The target is a DUF488 domain-containing protein.

Target sequence: MSEIRIKRVYDAPAGDDGYRVLVDRLWPRGISKERAVLDDWWKDIAPSPELRKWFGHEPERFAEFAEKYRAELSTGTAAPARMRDAAAHLGAGENVTLLYGAKDPKFNQAYVLRDWMGANMTKA

Starting nanobody binder, numbered sequentially along its chain: EVQLVESGGGLVQPGRSLTLSCAASGFTVDDYRMGWYRQAPGKQRELVAAIDDDIPSYADSVKGRFTISRDNAKNSIYLQMNSLRPEDTALYYCAADYGDDPFSYWGQGTQVTVSS

Co-folded model of the target and the binder:
Amino acid sequence: MSEIRIKRVYDAPAGDDGYRVLVDRLWPRGISKERAVLDDWWKDIAPSPELRKWFGHEPERFAEFAEKYRAELSTGTAAPARMRDAAAHLGAGENVTLLYGAKDPKFNQAYVLRDWMGANMTKA
Amino acid sequence: EVQLVESGGGLVQPGRSLTLSCAASGFTVDDYRMGWYRQAPGKQRELVAAIDDDIPSYADSVKGRFTISRDNAKNSIYLQMNSLRPEDTALYYCAADYGDDPFSYWGQGTQVTVSS
């Protein structure tokens, strides 16, 4: 069953990654496009620069960060197209893997985005 | 092909100002972390300033005197250097986080010499 996953961009590509999409605003440090093996780069749905600066990878801020980021996803203009892209791949039986550069596997924007997309996919 | 071309260096008197420019081709500067490094004779290369998604950072030795900026329309970054001192004398490099190593892409550099 196809699903939306998250994975560090530095981890090796796997055959079942499916559609591999970078969700960082900026290119991740220390990896070439050849090694990243992306299918797409959704820089327009990443958290705003102001929100990223405010969060500063502080775990105690993550709950509020997640709430603010979900608000950006809900009120911004980028998410509808990216949701349609994901739904097309999932509907064709392909996983969608959201790639991110952050070290923390939980306190990062890709974790929030995956959960937000899952909650909002059925409303299309 | 990725290229970074620095310009604007020169010989200036202490207390004066210079603006360095770095034109990029082969990639969009807005998508990458960009920075300025310098290397004085006999010294190790040091980070002077960086810009991360509109957030600048500076080495302590240049805070308050140097300003990094980006112009997306010209696909360029700049270093405004005010109140120059003899210890700012160095070869200045533009750098980008483009490849497999952090800040692994460099220009050829532009010389800044601060001397009376």

All structures and effects on binding described here come from computational prediction, and none has been measured in a laboratory.

The first variant is I55W, in the binder's CDR2. Predicted outcome: a gain of affinity. The isoleucine rests against target K53 alone, whereas the tryptophan covers both E50 and K53 of a target helix. The broader surface of the indole probably accounts for the gain, even though binder D53 stops packing against target R52. This variant becomes the parent.

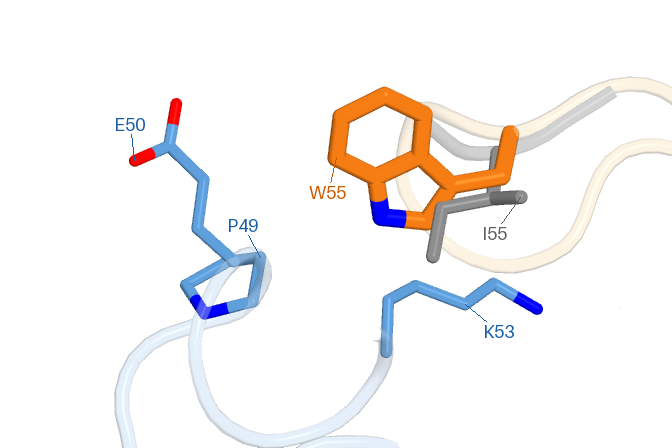
I55W beside target P49, E50 and K53, with the old side chain in gray, the new one in orange and target residues in blue. Here and below, any dashes link polar atoms that lie close in one sampled model; only those that persist from model to model count as bonds in the text.

Modeling suggests that, upon Y98R in CDR3, the binder loses affinity. The tyrosine grazes target W27, I31, S32 and K33, while the arginine finds no lasting partner. Binder D100 also loses its hydrogen bonds to target S32, and binder D31 its salt bridge to target R25, so the tyrosine may help position other residues.

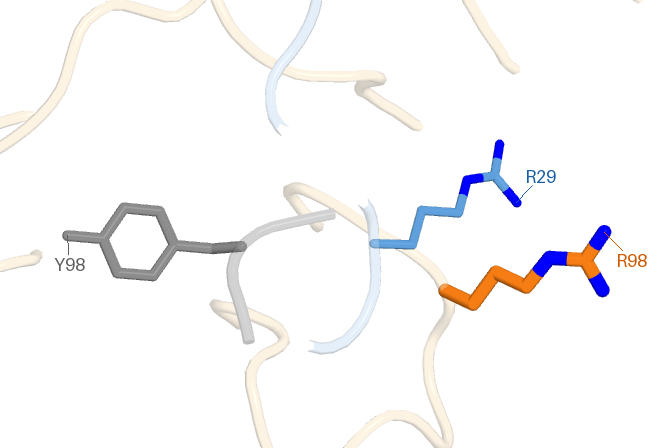
Y98R near target R29, with the parent laid onto the variant's pose.

R33W, in CDR1, is assessed next, and the predicted verdict is a loss. Binder R33 lies against target L26 and R29 and hydrogen-bonds to the backbone of target W27. Tryptophan keeps only the R29 contact. The arginine's fit apparently outweighs the cost of sitting near the like charges of target R29 and R52.

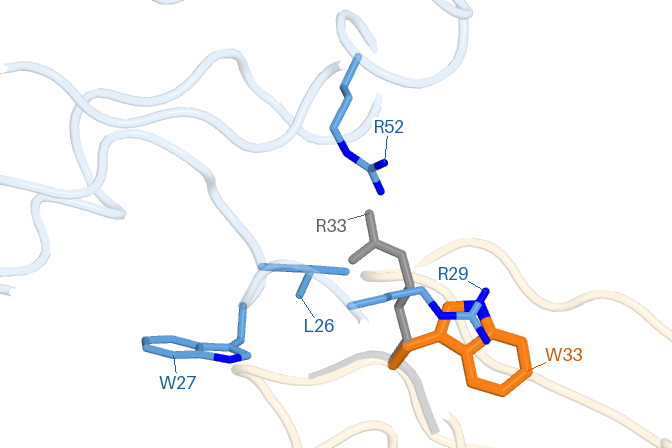
R33W among target L26, W27, R29 and R52.

Following D101Q in CDR3, the binder is expected to bind about as tightly as the parent. Either side chain only brushes target G30, so this charge seems dispensable. The bridge from binder D31 to target R25 disappears here too, at no evident cost. The parent is kept.

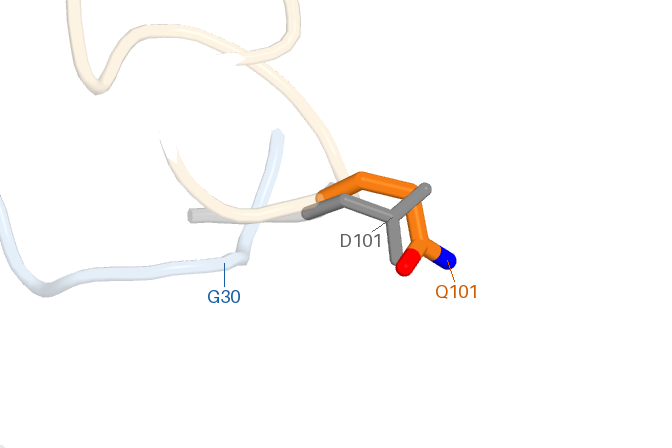
D101Q beside target G30.

For D31N, in CDR1, the predicted outcome is a loss of affinity. Asparagine preserves the main-chain hydrogen bond with target W27 and the packing against target W41 and K43, but gives up the salt bridges to R25 and K43. Because the two side chains are nearly alike in shape, the loss points to the missing negative charge.

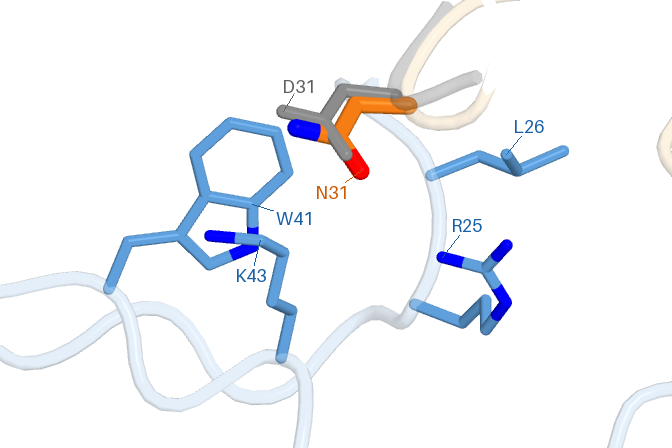
D31N with target R25, L26, W41 and K43.

Modeling suggests that D31R, at the same position, costs the binder a great deal of affinity. No reliable binding arrangement emerges, so new contacts cannot be described. A long, positive side chain would plausibly be repelled by target R25 and K43, the partners of the aspartate.

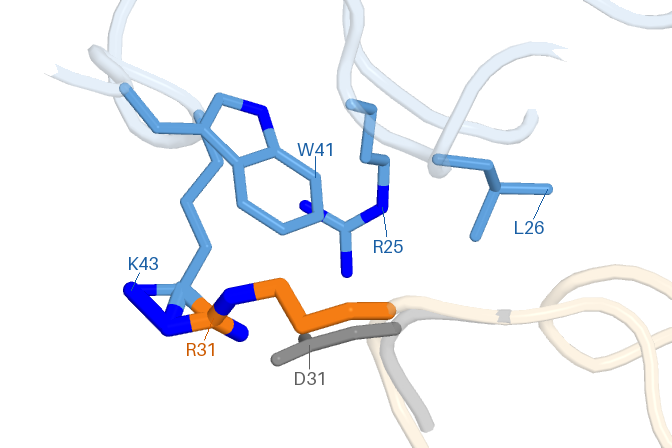
D31R with target R25, L26, W41 and K43.

On F103E, in CDR3, the predicted verdict is neutral. The phenylalanine makes only glancing contact with target R29, and the glutamate makes none that persists. The ring appears to add little directly to the interface, and the mutation is not adopted.

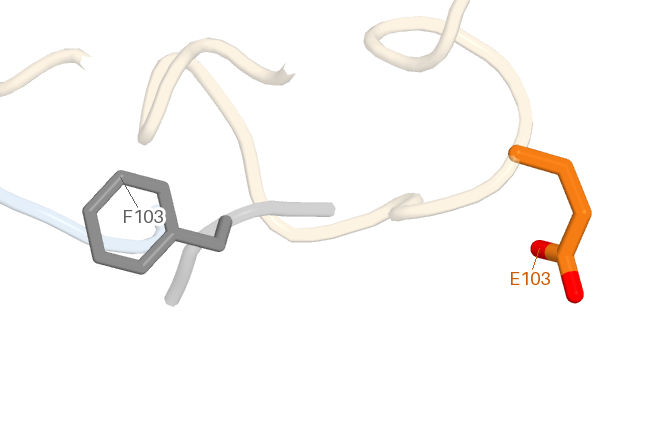
F103E, with the parent laid onto the variant's pose and no target residue close enough to be drawn.

Following F103V, the binder is expected to bind far less tightly, and it can no longer be placed on the target with confidence. Losing a light touch on target R29 does not explain this, since glutamate is tolerated. Valine branches close to the backbone and might distort CDR3.

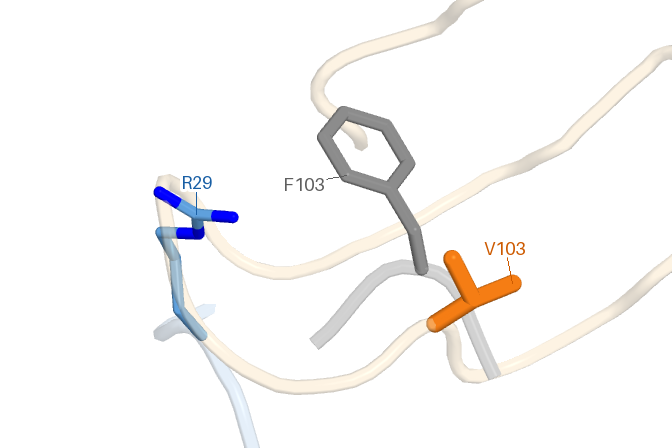
F103V near target R29, with the variant laid onto the parent's pose.

The next variant is D97N, in CDR3. Predicted outcome: a loss of affinity. Asparagine still lies against target R29, but trades the salt bridge with it for a hydrogen bond to the backbone of target P28. Binder D100 meanwhile loses a hydrogen bond to target S32 and its packing against S32 and R35. The charge at position 97 may therefore help seat the rest of the loop.

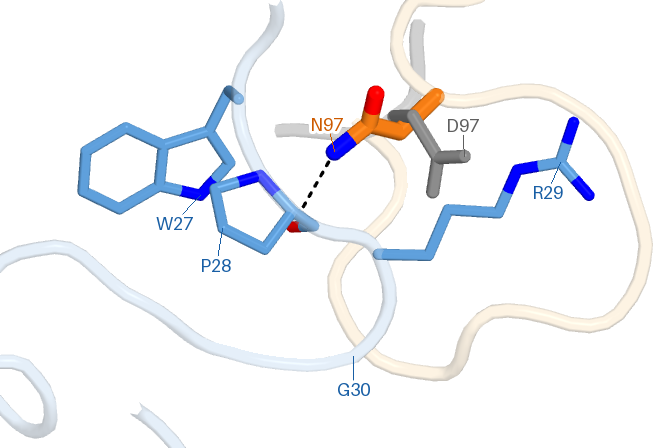
D97N beside target W27, P28, R29 and G30.

Modeling suggests that, upon Y32A in CDR1, affinity falls sharply. The tyrosine sits against target W27 and W41, and with alanine no dependable complex is found. A methyl group is presumably too small to replace a ring in this aromatic cluster.

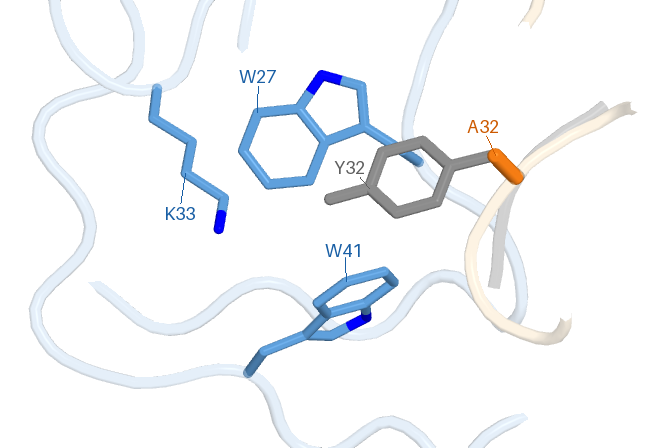
Y32A with target W27, K33 and W41.

W55Q returns to CDR2, and the predicted verdict is a loss. Glutamine reaches target K53 but not E50, and binder R33 no longer contacts target L26. Isoleucine also reaches only K53, which supports the idea that tryptophan helps by spanning both helix residues.

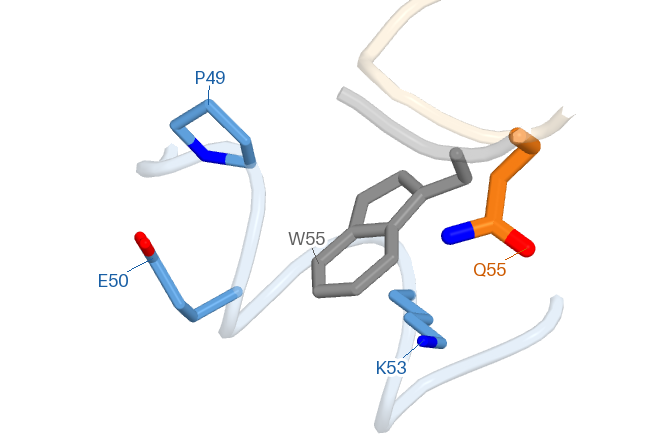
W55Q beside target P49, E50 and K53.

Following D54L in CDR2, the binder is expected to bind more tightly. The aspartate has no stable partner on the target, whereas leucine settles against target P49. A proline ring offers a nonpolar surface, and covering it with an aliphatic side chain is the likely source of the gain. The parent now carries D54L/I55W.

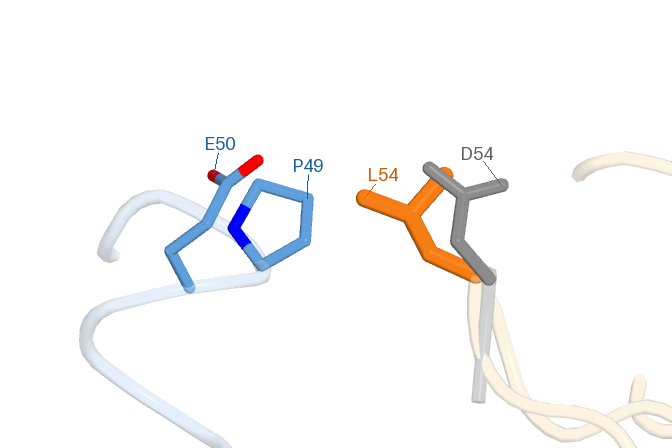
D54L beside target P49 and E50.

For Y98F, in CDR3, the predicted outcome is a large loss of affinity. Only a hydroxyl is removed, yet the light contacts with target W27, I31, S32 and K33 fade, and binder D100 loses a hydrogen bond to target S32. These changes hardly explain the size of the effect. Taken with Y98R, they suggest that the loop's shape depends on the complete tyrosine.

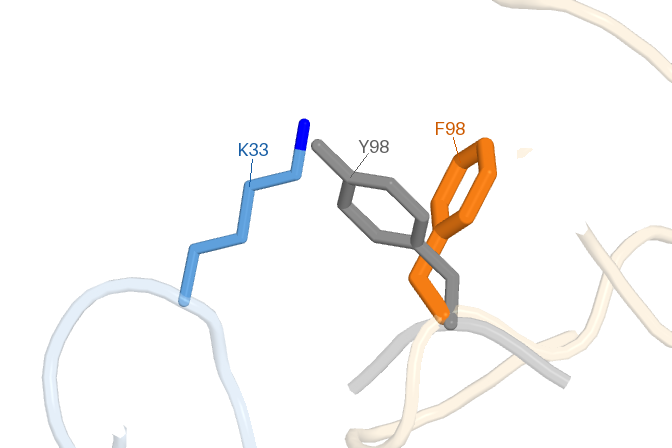
Y98F near target K33.

Modeling suggests that, upon S104G in CDR3, the binder gains affinity. Neither residue is in steady contact with the target, so the effect is probably indirect. Binder R33 ceases to press against the like-charged target R29, and the flexibility of glycine may permit an adjustment that eases this repulsion. The parent becomes D54L/I55W/S104G.

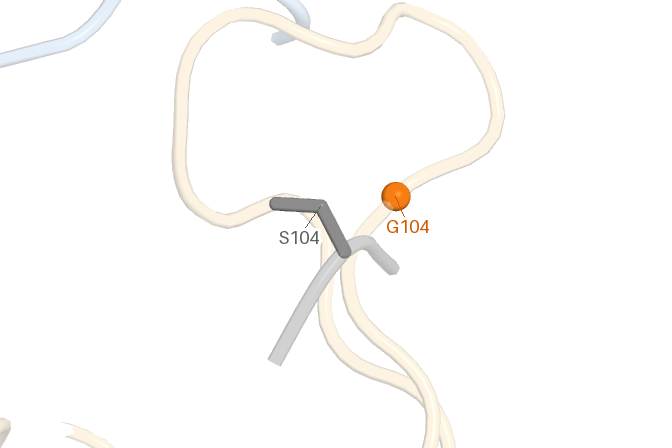
S104G, with no target residue close enough to be drawn.

D52F, in CDR2, receives a predicted verdict of heavy loss. Binder D52 forms a salt bridge with target R52, and the phenylalanine variant has no well-defined place on the target. Removing the charge and adding a bulky ring could both contribute.

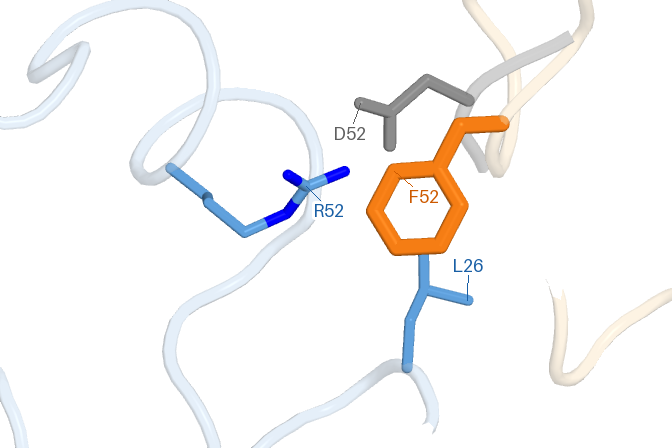
D52F near target L26 and R52, with the variant laid onto the parent's pose.

Following G99N in CDR3, the binder is expected to bind less tightly. The main-chain hydrogen bond with target I31 survives, but binder D100 loses its packing against target S32, and binder R33 again crowds target R29. A side chain here may restrict the loop, and the return of the arginine pair fits the explanation offered for S104G.

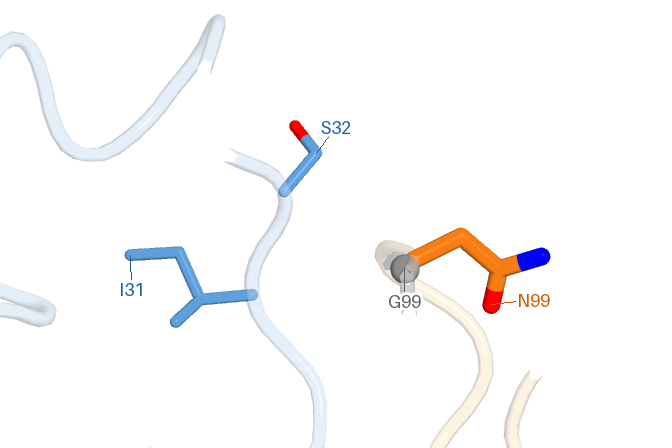
G99N beside target I31 and S32.

For P102W, in CDR3, the predicted outcome is essentially no change in affinity. The backbone hydrogen bond to target R29 persists, and the indole adds packing against that arginine. The extra contact brings no evident benefit, and the mutation is not carried forward.

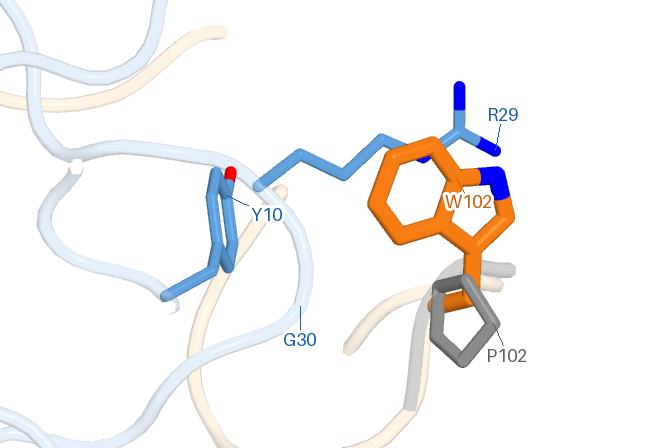
P102W with target Y10, R29 and G30.

The best design is D54L/I55W/S104G, which has a confidently modeled interface and is predicted to bind far more tightly than the starting nanobody.

Final sequence: EVQLVESGGGLVQPGRSLTLSCAASGFTVDDYRMGWYRQAPGKQRELVAAIDDLWPSYADSVKGRFTISRDNAKNSIYLQMNSLRPEDTALYYCAADYGDDPFGYWGQGTQVTVSS

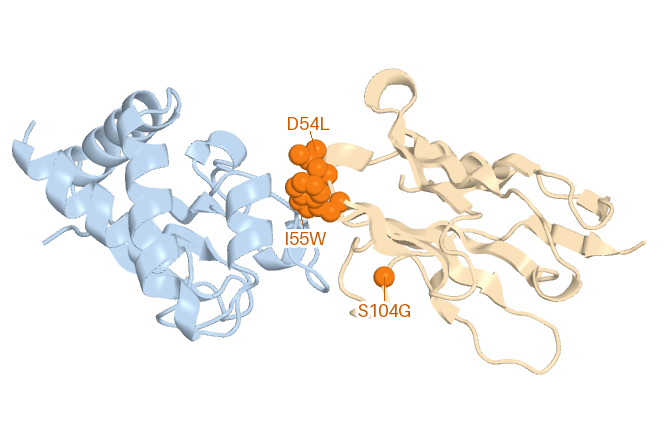
The whole final complex, with the target in pale blue, the binder in pale orange and the D54L/I55W/S104G changes as orange spheres.

Against this target, the predictions favor a binder that meets basic residues with well-placed acids. In the final design, binder D31 pairs with target K43, binder D52 with target R52, binder D53 with target R25 and R52, and binder D100 with target R35. Aspartate is also preferred over asparagine at binder position 97, beside target R29, although that salt bridge is absent from the final model. Binder D31, R33, G99 and P102 hold the target loop from W27 to I31 through hydrogen bonds involving the backbone.

The predictions also favor nonpolar surface at specific sites: an aromatic ring at binder position 32 against target W27, leucine at 54 against target P49, and tryptophan at 55 across target E50 and K53. CDR3 fares best with tyrosine at 98 and glycine at 99 and 104, probably for reasons of loop shape, while D101Q, P102W and F103E are tolerated without benefit. The models disfavor neutralizing or reversing the binder's charge at 31, putting aromatic rings at 33 or 52, shrinking the side chains at 32 or 55, and placing valine at 103. Sparse contact with the target does not make a CDR3 position safe to change.